# Side-chain requirements of a nanobody interface with PurS

The target is the phosphoribosylformylglycinamidine synthase subunit PurS from Thermoplasmata.

Target sequence: MAVVEIRISLKEGVEDPEGKNTKKALELLGYNVGDVRVSKVFTIEINEHRDVLEVAKDMCKRLLANPVIHNYDIKLVMTDDEKAVQ

Starting nanobody, numbered sequentially rather than by an antibody scheme: EVQLVESGGGLVQPGGSLRLSCAASGFTFSQFYMSWVRQAPGKGLEWIGVISSSGSANYNPSLKSLVTISRDNSKNTLYLQMNSLRAEDTATYYCARTVYISGDYTSLAFDIWGQGTTVTVSS

In silico complex, binder last:
């Protein structure tokens, strides 16, 4: 079992209405901010006994990301067999 | 005690070839992406390439014609084959366990590094 974090973000040049609205709201509250971009993070427990980064990449390609508008990155956060496997 | 130990470095003539090895222990090698990274004297780190546990490799485009990454999961060993070596390939070569990838492989991160093996290309 391993846990991955998959961050889905918008490619450069893609409009981010939530980010734009958040910027406006922060400015109304008095903060001096530049660009605001919003990303989605999936935290997934993977129970396959193979390369979890490869599995997660496949999940992104098949479901979690749209390659036209998204970038993604994948981080291995935890594995329960890290110390025991020898 | 997760460990990576590189070997196979040394002096090689220009135009020569060299194969580096990285022996892994303390973790399930077959479940991890692995990378090679190098550092020339006085320079920053330069990523060479990454290989998935199934053997699919992705390379730094500037080095692609020079190198081949392979692995033997039954021996817990990562390999870097280098050909047509030049003086500018003189560097310390590290293997690293990869725990972060971007989808286009322009960003990677590593949690465990070897001590490195030195390759000197000189006539």
């Amino acid at each position: 079992m391993a846990v991955v974090e998959i961050r889905i973000s918008l490619k450069e040049g893609v409009e981010d209405p939530e980010g734009k609205n958040t910027k406006k709201a922060l400015e109304l509250l008095g903060y001096n901010v530049g660009d605001v971009r919003v990303s989605k993070v999936f935290t997934i427990e993977i129970n396959e006994h193979r390369d979890v980064l490869e599995v997660a990449k496949d999940m992104c390609k098949r479901l979690l990301a749209n390659p036209v508008i998204h970038n993604y990155d994948i981080k291995l956060v935890m594995t329960d067999d890290e110390k025991a496997v020898q | 005690e997760v460990q990576l130990v590189e070997s196979g470095g040394g002096l090689v003539q220009p135009g020569g070839s060299l194969r580096l090895s990285c022996a892994a222990s303390g973790f399930t090698f077959s479940q991890f992406y692995m990378s090679w990274v190098r550092q020339a004297p006085g320079k920053g780190l330069e990523w060479i390439g990454v290989i998935s546990s199934s053997g699919s490799a992705n390379y730094n485009p500037s080095l692609k014609s020079l190198v081949t990454i392979s692995r033997d999961n039954s021996k817990n060993t990562l390999y870097l084959q280098m050909n047509s070596l030049r003086a500018e390939d003189t560097a310390t070569y590290y293997c690293a366990r990869t725990v972060y990838i971007s989808g286009d492989y322009t960003s990677l991160a590593f949690d465990i590094w070897g001590q490195g093996t030195t390759v000197t290309v000189s006539s």

All structures and binding effects described here come from computation, not measurement.

## The target strand facing CDR3

If the binder undergoes Phe27Thr/Gly103Ser/Ala109Glu, its complex with the target is predicted to form more readily. In CDR3, Ser103 keeps glycine's backbone pairing with target Tyr72, packs against that residue and adds a side-chain hydrogen bond to its backbone, although the bond to target Lys57 is lost. Binder Tyr105 now hydrogen-bonds to that lysine instead of packing against it, while binder Thr27 and Glu109 only graze the target. Ser103 is a plausible contributor, but no mutation is isolated. This design becomes the reference, on which further mutations are built and judged.

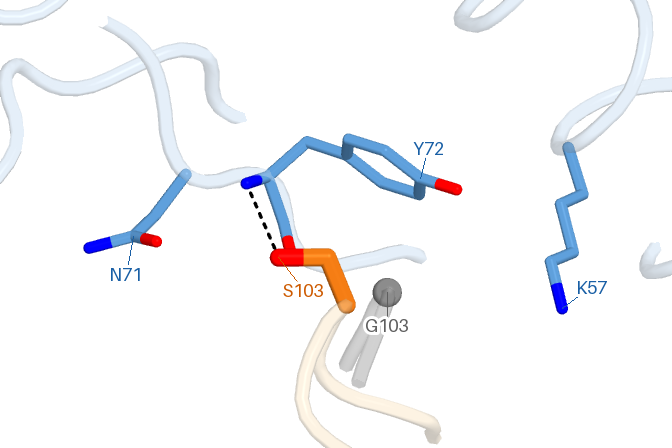
Gly103Ser, with the old residue in gray, the new in orange, and target Lys57, Asn71 and Tyr72 in blue. The close-ups each come from a single predicted structure, whose polar contacts are dashed; some don't hold up in repeat predictions, and the text doesn't count them.

All told, the Thr27Asn/Ser30Tyr/Val99Phe variant is predicted to bind far more weakly. In the reference, binder Val99 pairs backbones with target Leu76 and rests against it, whereas the two CDR1 positions contribute little contact. The variant cannot be placed reliably, so crowding by phenylalanine remains a conjecture.

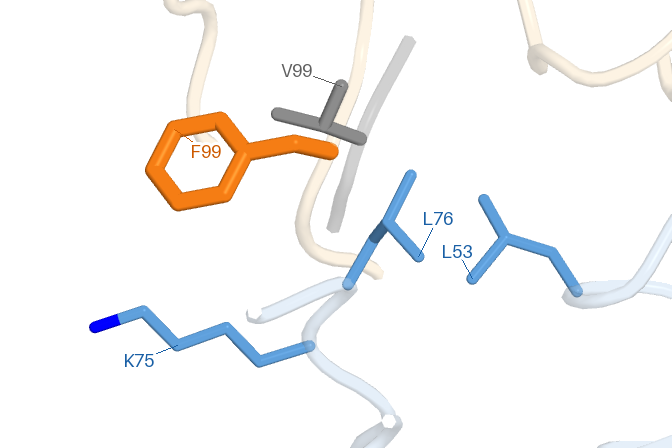
Val99Phe beside target Leu53, Lys75 and Leu76.

Swap in Tyr100Asn and the nanobody ends up a weaker predicted binder. This CDR3 tyrosine lies against target Asp73 and Lys75 and hydrogen-bonds to the aspartate; asparagine retains only the lysine contact. Hydrogen bonds also disappear in CDR2 as others appear in CDR1, so the missing ring may be only part of the explanation.

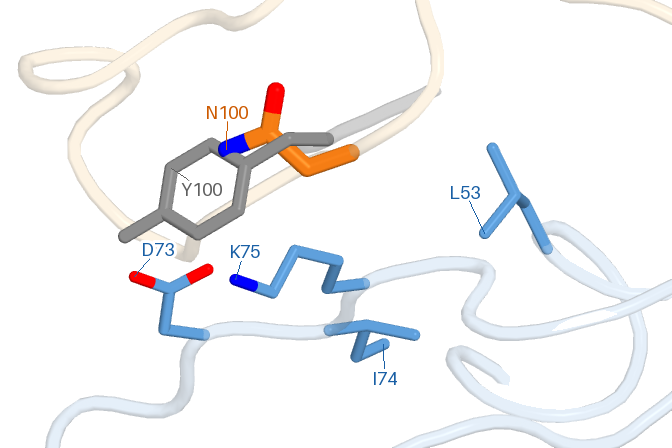
Tyr100Asn with target Leu53, Asp73, Ile74 and Lys75.

With Tyr100Trp in place, computed binding falls sharply. No dependable arrangement of the complex emerges. Aromatic character alone seems insufficient, and the larger indole may not fit where tyrosine lies across target Asp73 and Lys75.

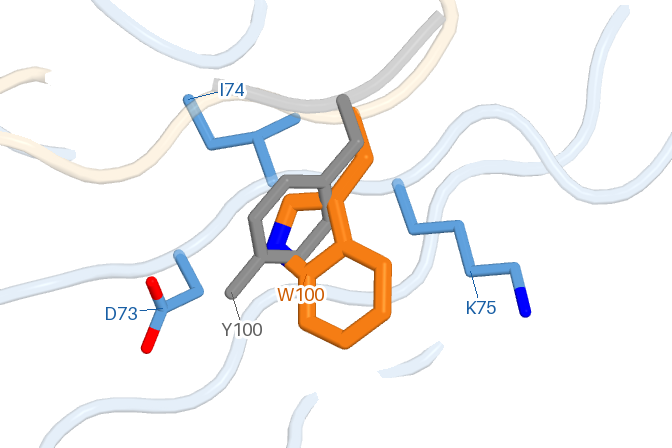
Tyr100Trp near target Asp73, Ile74 and Lys75.

## The target helix and its preceding loop

In terms of predicted binding, Tyr33Ser is an improvement over the reference. The CDR1 tyrosine covers target Asp51, Leu53 and Glu54, whereas serine hydrogen-bonds to Asp51 through both backbone and side chain. Binder Ser52 gains a hydrogen bond to target Glu54, binder Ser53 loses its side-chain bonds, and binder Ile101 shifts its packing from target Ile74 to Leu53. A small hydroxyl donor apparently suits this acidic patch better than a bulky ring. Ser33 is carried forward.

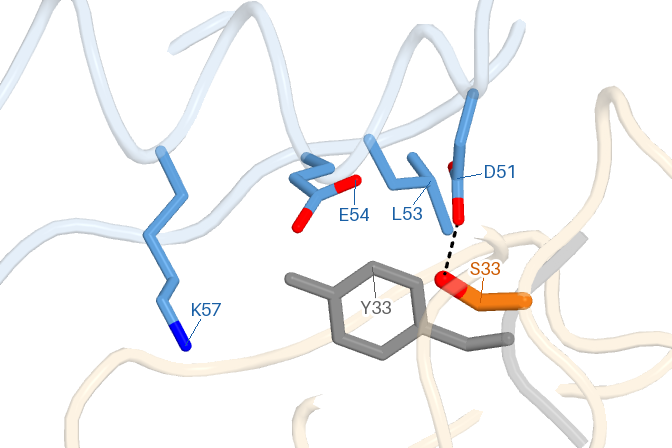
Tyr33Ser facing target Asp51, Leu53, Glu54 and Lys57.

If the binder undergoes Ile101Arg, the complex is expected to form much less readily. The CDR3 isoleucine contacts target Leu53 and pairs backbones with target Ile74. The variant has no trustworthy placement, but a long, charged side chain is probably ill suited to these nonpolar neighbors.

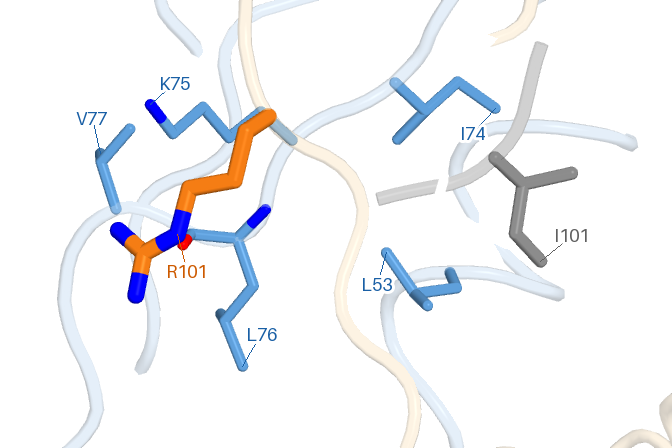
Ile101Arg, overlaid on the earlier design's pose, with target Leu53, Ile74, Lys75, Leu76 and Val77.

All told, the Ser53Arg variant binds far more weakly in the prediction. This CDR2 position keeps its backbone hydrogen bond and packing with target Asp51, and arginine even adds a bond to the backbone of target His49. Binder Gln31, however, loses contact with target Arg50. Bulk or positive charge near that arginine may be costly, although the contacts hardly explain so large a loss.

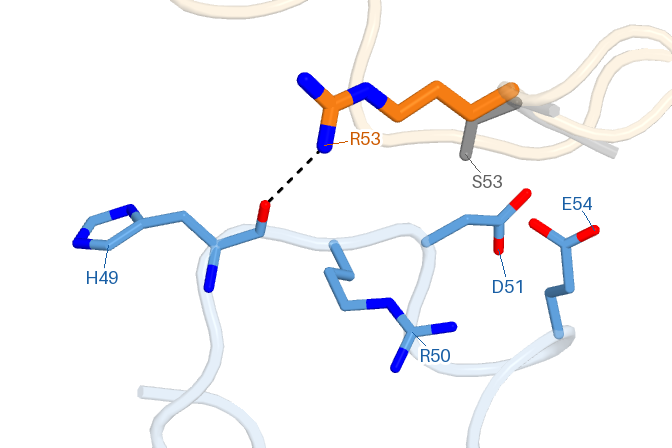
Ser53Arg alongside target His49, Arg50, Asp51 and Glu54.

Swap in Gln31Arg and the nanobody ends up a stronger predicted binder. The CDR1 glutamine simply leans on target His49 and Arg50. Arginine keeps the histidine contact, hydrogen-bonds to the backbone of target Glu48 and forms a salt bridge with target Asp81, while its own backbone pairs with target Val52. Its reach and charge probably let it join these separate parts of the target. This design becomes the reference.

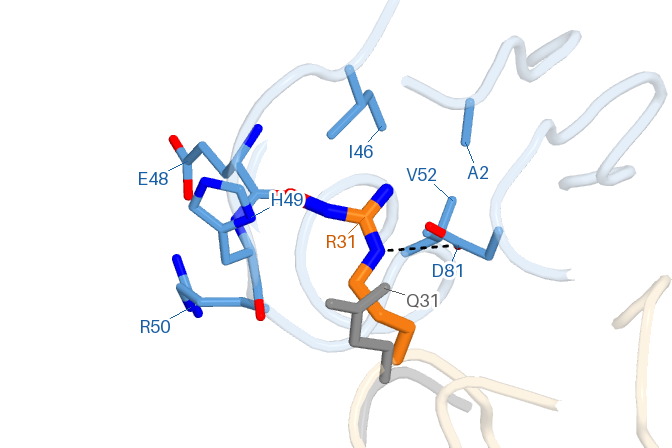
Gln31Arg among target Ala2, Ile46, Glu48, His49, Arg50, Val52 and Asp81.

With Ser53Asn in place, modelled binding falls steeply. Asparagine makes the same contacts with target Asp51 as serine does, and elsewhere binder Asp111 comes near the similarly charged target Glu82. The local contacts offer no explanation, but the losses with both arginine and asparagine suggest that the position needs a small residue.

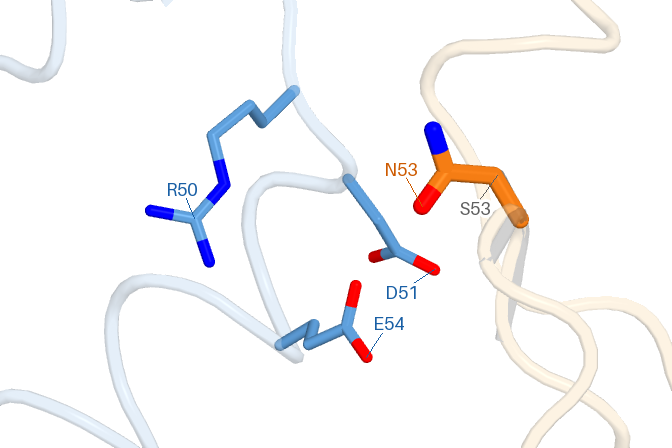
Ser53Asn near target Arg50, Asp51 and Glu54.

In terms of predicted binding, Arg31Ser is a step backward from the reference. Serine merely brushes target Arg50 and Asp51, giving up the arginine's salt bridge and hydrogen bonds. Binder Val2, Phe32 and Thr98 also lose packing contacts. This supports the inference that a long, cationic side chain anchors CDR1.

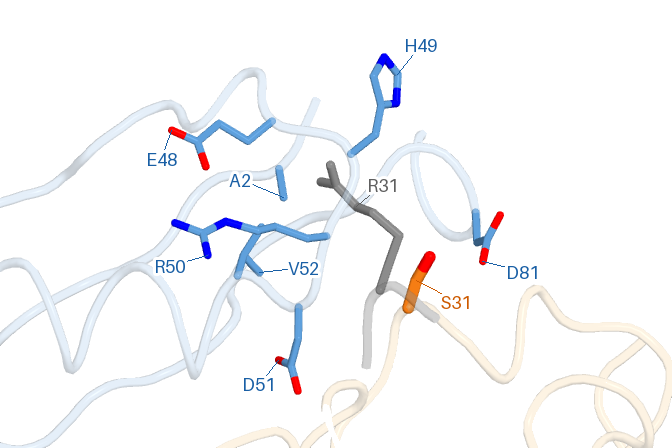
Arg31Ser with target Ala2, Glu48, His49, Arg50, Asp51, Val52 and Asp81.

## The target strand from Asn71 to Lys75

If the binder undergoes Tyr100Phe, the complex is predicted to form more readily. Phenylalanine preserves the packing against target Asp73 and Lys75 but drops the hydrogen bond to the aspartate, which perhaps never repays the cost of stripping water from the hydroxyl. Taken with the asparagine and tryptophan designs, this points to a six-membered ring as the useful feature. Phe100 joins the reference.

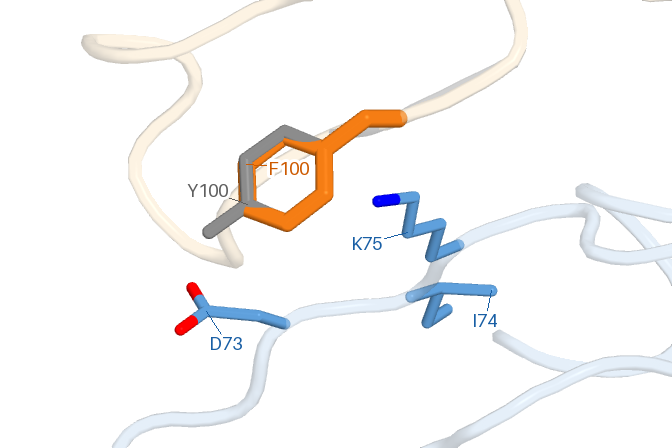
Tyr100Phe beside target Asp73, Ile74 and Lys75.

All told, the Ser103Val variant is computed to bind far more weakly. Valine maintains backbone pairing with target Tyr72 and extends its packing to target Asn71, but has no hydroxyl to offer the Tyr72 backbone. Extra nonpolar contact seems a poor exchange for that polar bond at the strand's edge.

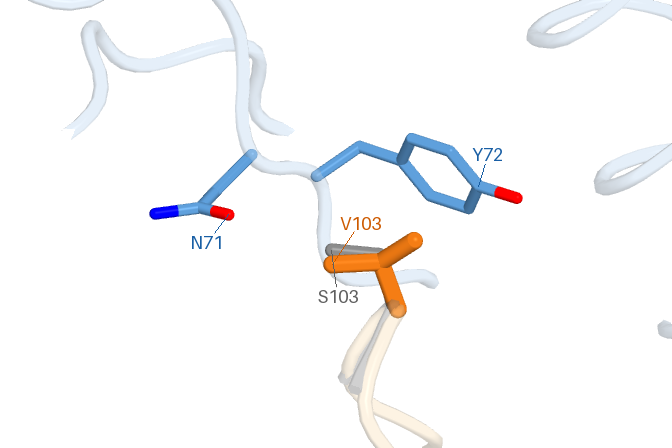
Ser103Val next to target Asn71 and Tyr72.

## The surface around target Leu53 and Glu54

Swap in Ser33Arg and the nanobody ends up a much weaker predicted binder. Arginine lies against target Leu53 and Glu54 and forms a salt bridge with the latter, but abandons serine's bonds to target Asp51. Binder Ser52 and Ser54 also lose their bonds to the glutamate. As with tyrosine, a large residue here appears to prevent the best arrangement of the serine network, even when its charge is complementary.

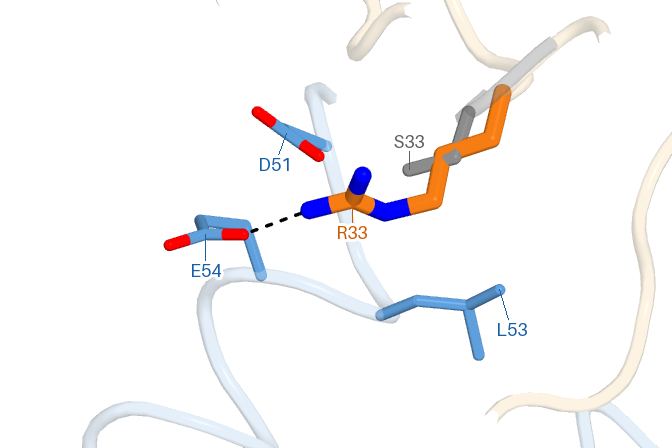
Ser33Arg facing target Asp51, Leu53 and Glu54.

With Ser52Arg in place, predicted binding falls markedly. This CDR2 residue still touches target Glu54 but no longer hydrogen-bonds to it, and its positive charge sits close to target Lys57. The lost bond and the repulsion probably both contribute.

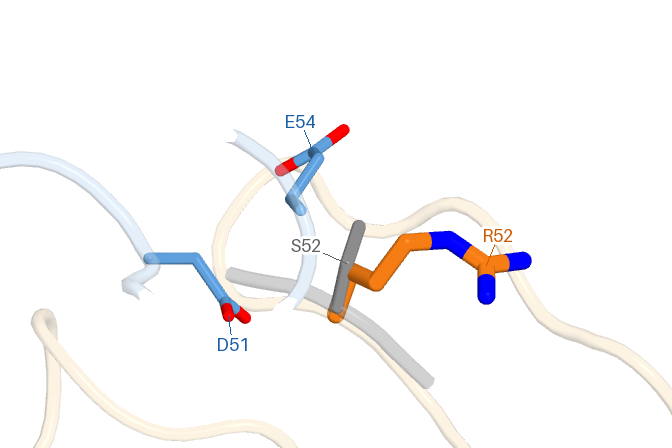
Ser52Arg with target Asp51 and Glu54.

In terms of computed binding, Phe32Asn/Asn58Gln/Thr98Phe is a large step backward. In the reference, binder Phe32 nestles against target Leu76, Thr79 and Asp81, binder Thr98 meets target Leu53, and binder Asn58 scarcely reaches target Lys57. Removing one ring could leave a gap and adding another could cause crowding, but the variant's placement is too uncertain to tell, and the mutations cannot be separated.

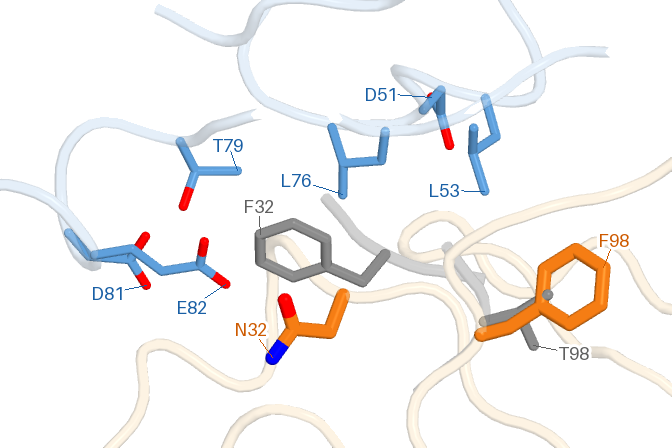
Phe32Asn and Thr98Phe among target Asp51, Leu53, Leu76, Thr79, Asp81 and Glu82.

If the binder undergoes Ser53Arg, now alongside its Arg31 and Phe100, the complex is again expected to form much less readily. Contacts with target Asp51 persist, while binder Thr27 loses a hydrogen bond to target Glu82. The cause remains unclear, but the repeated loss strengthens the case for a small side chain.

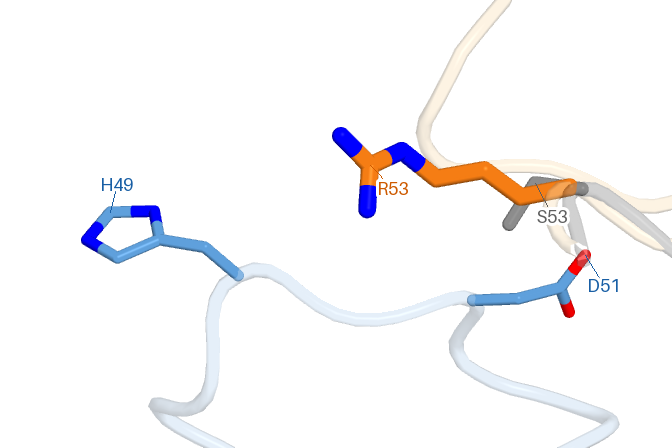
Ser53Arg beside target His49 and Asp51.

All told, the Thr98Val/Phe100Tyr/Tyr105Asp variant is predicted to bind far more weakly. Binder positions 98 and 100 keep their packing partners, and position 105 trades a hydrogen bond with target Lys57 for a salt bridge. Binder Arg31 gains contacts, while binder Ser52 stops packing against target Glu54. Restoring Tyr100 undoes an earlier gain, but the contacts do not account for the size of the decline.

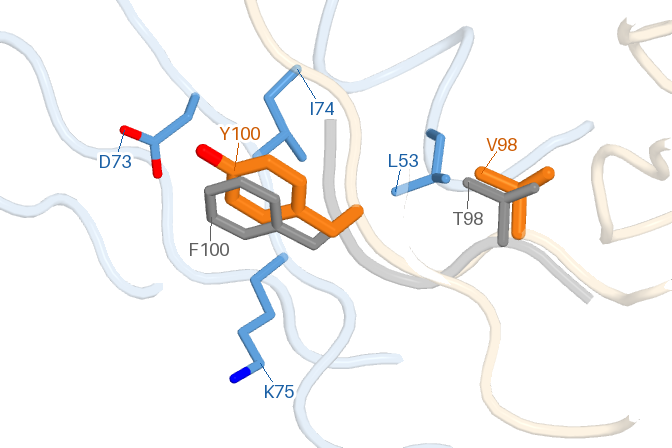
Phe100Tyr and Thr98Val with target Leu53, Asp73, Ile74 and Lys75.

## The interface as a whole

The best design carries Phe27Thr/Gln31Arg/Tyr33Ser/Tyr100Phe/Gly103Ser/Ala109Glu. Its interface is modelled with confidence, and its predicted binding is far better than that of the starting nanobody.

Final sequence: EVQLVESGGGLVQPGGSLRLSCAASGTTFSRFSMSWVRQAPGKGLEWIGVISSSGSANYNPSLKSLVTISRDNSKNTLYLQMNSLRAEDTATYYCARTVFISSDYTSLEFDIWGQGTTVTVSS

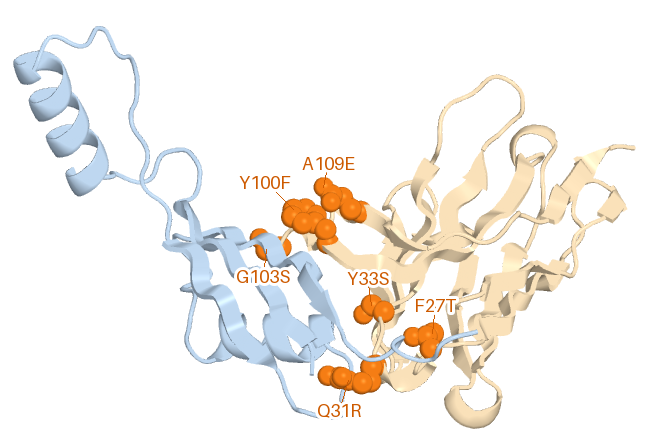
The final complex, with the target pale blue, the binder pale orange and side chains that differ from the start as orange spheres.

The predictions favor a CDR3 that pairs its backbone with target Tyr72, Ile74 and Leu76. Along this stretch the binder does best with aliphatic Val99 and Ile101, a plain phenyl ring at 100 and a small hydroxyl at 103. Against target Asp51 and Glu54, the preference is for serines at binder positions 33, 52 and 53, supported by Ser54. Near target Asp81, it is for a long, positive side chain at binder position 31, with the neighboring Phe32 retained.

The predictions disfavor enlarging the serines at binder positions 33, 52, 53 and 103, placing asparagine or tryptophan at 100, and putting arginine at 101. An acidic surface is thus no general invitation to add positive charge: of the binder positions where arginine is introduced, only 31 is predicted to benefit.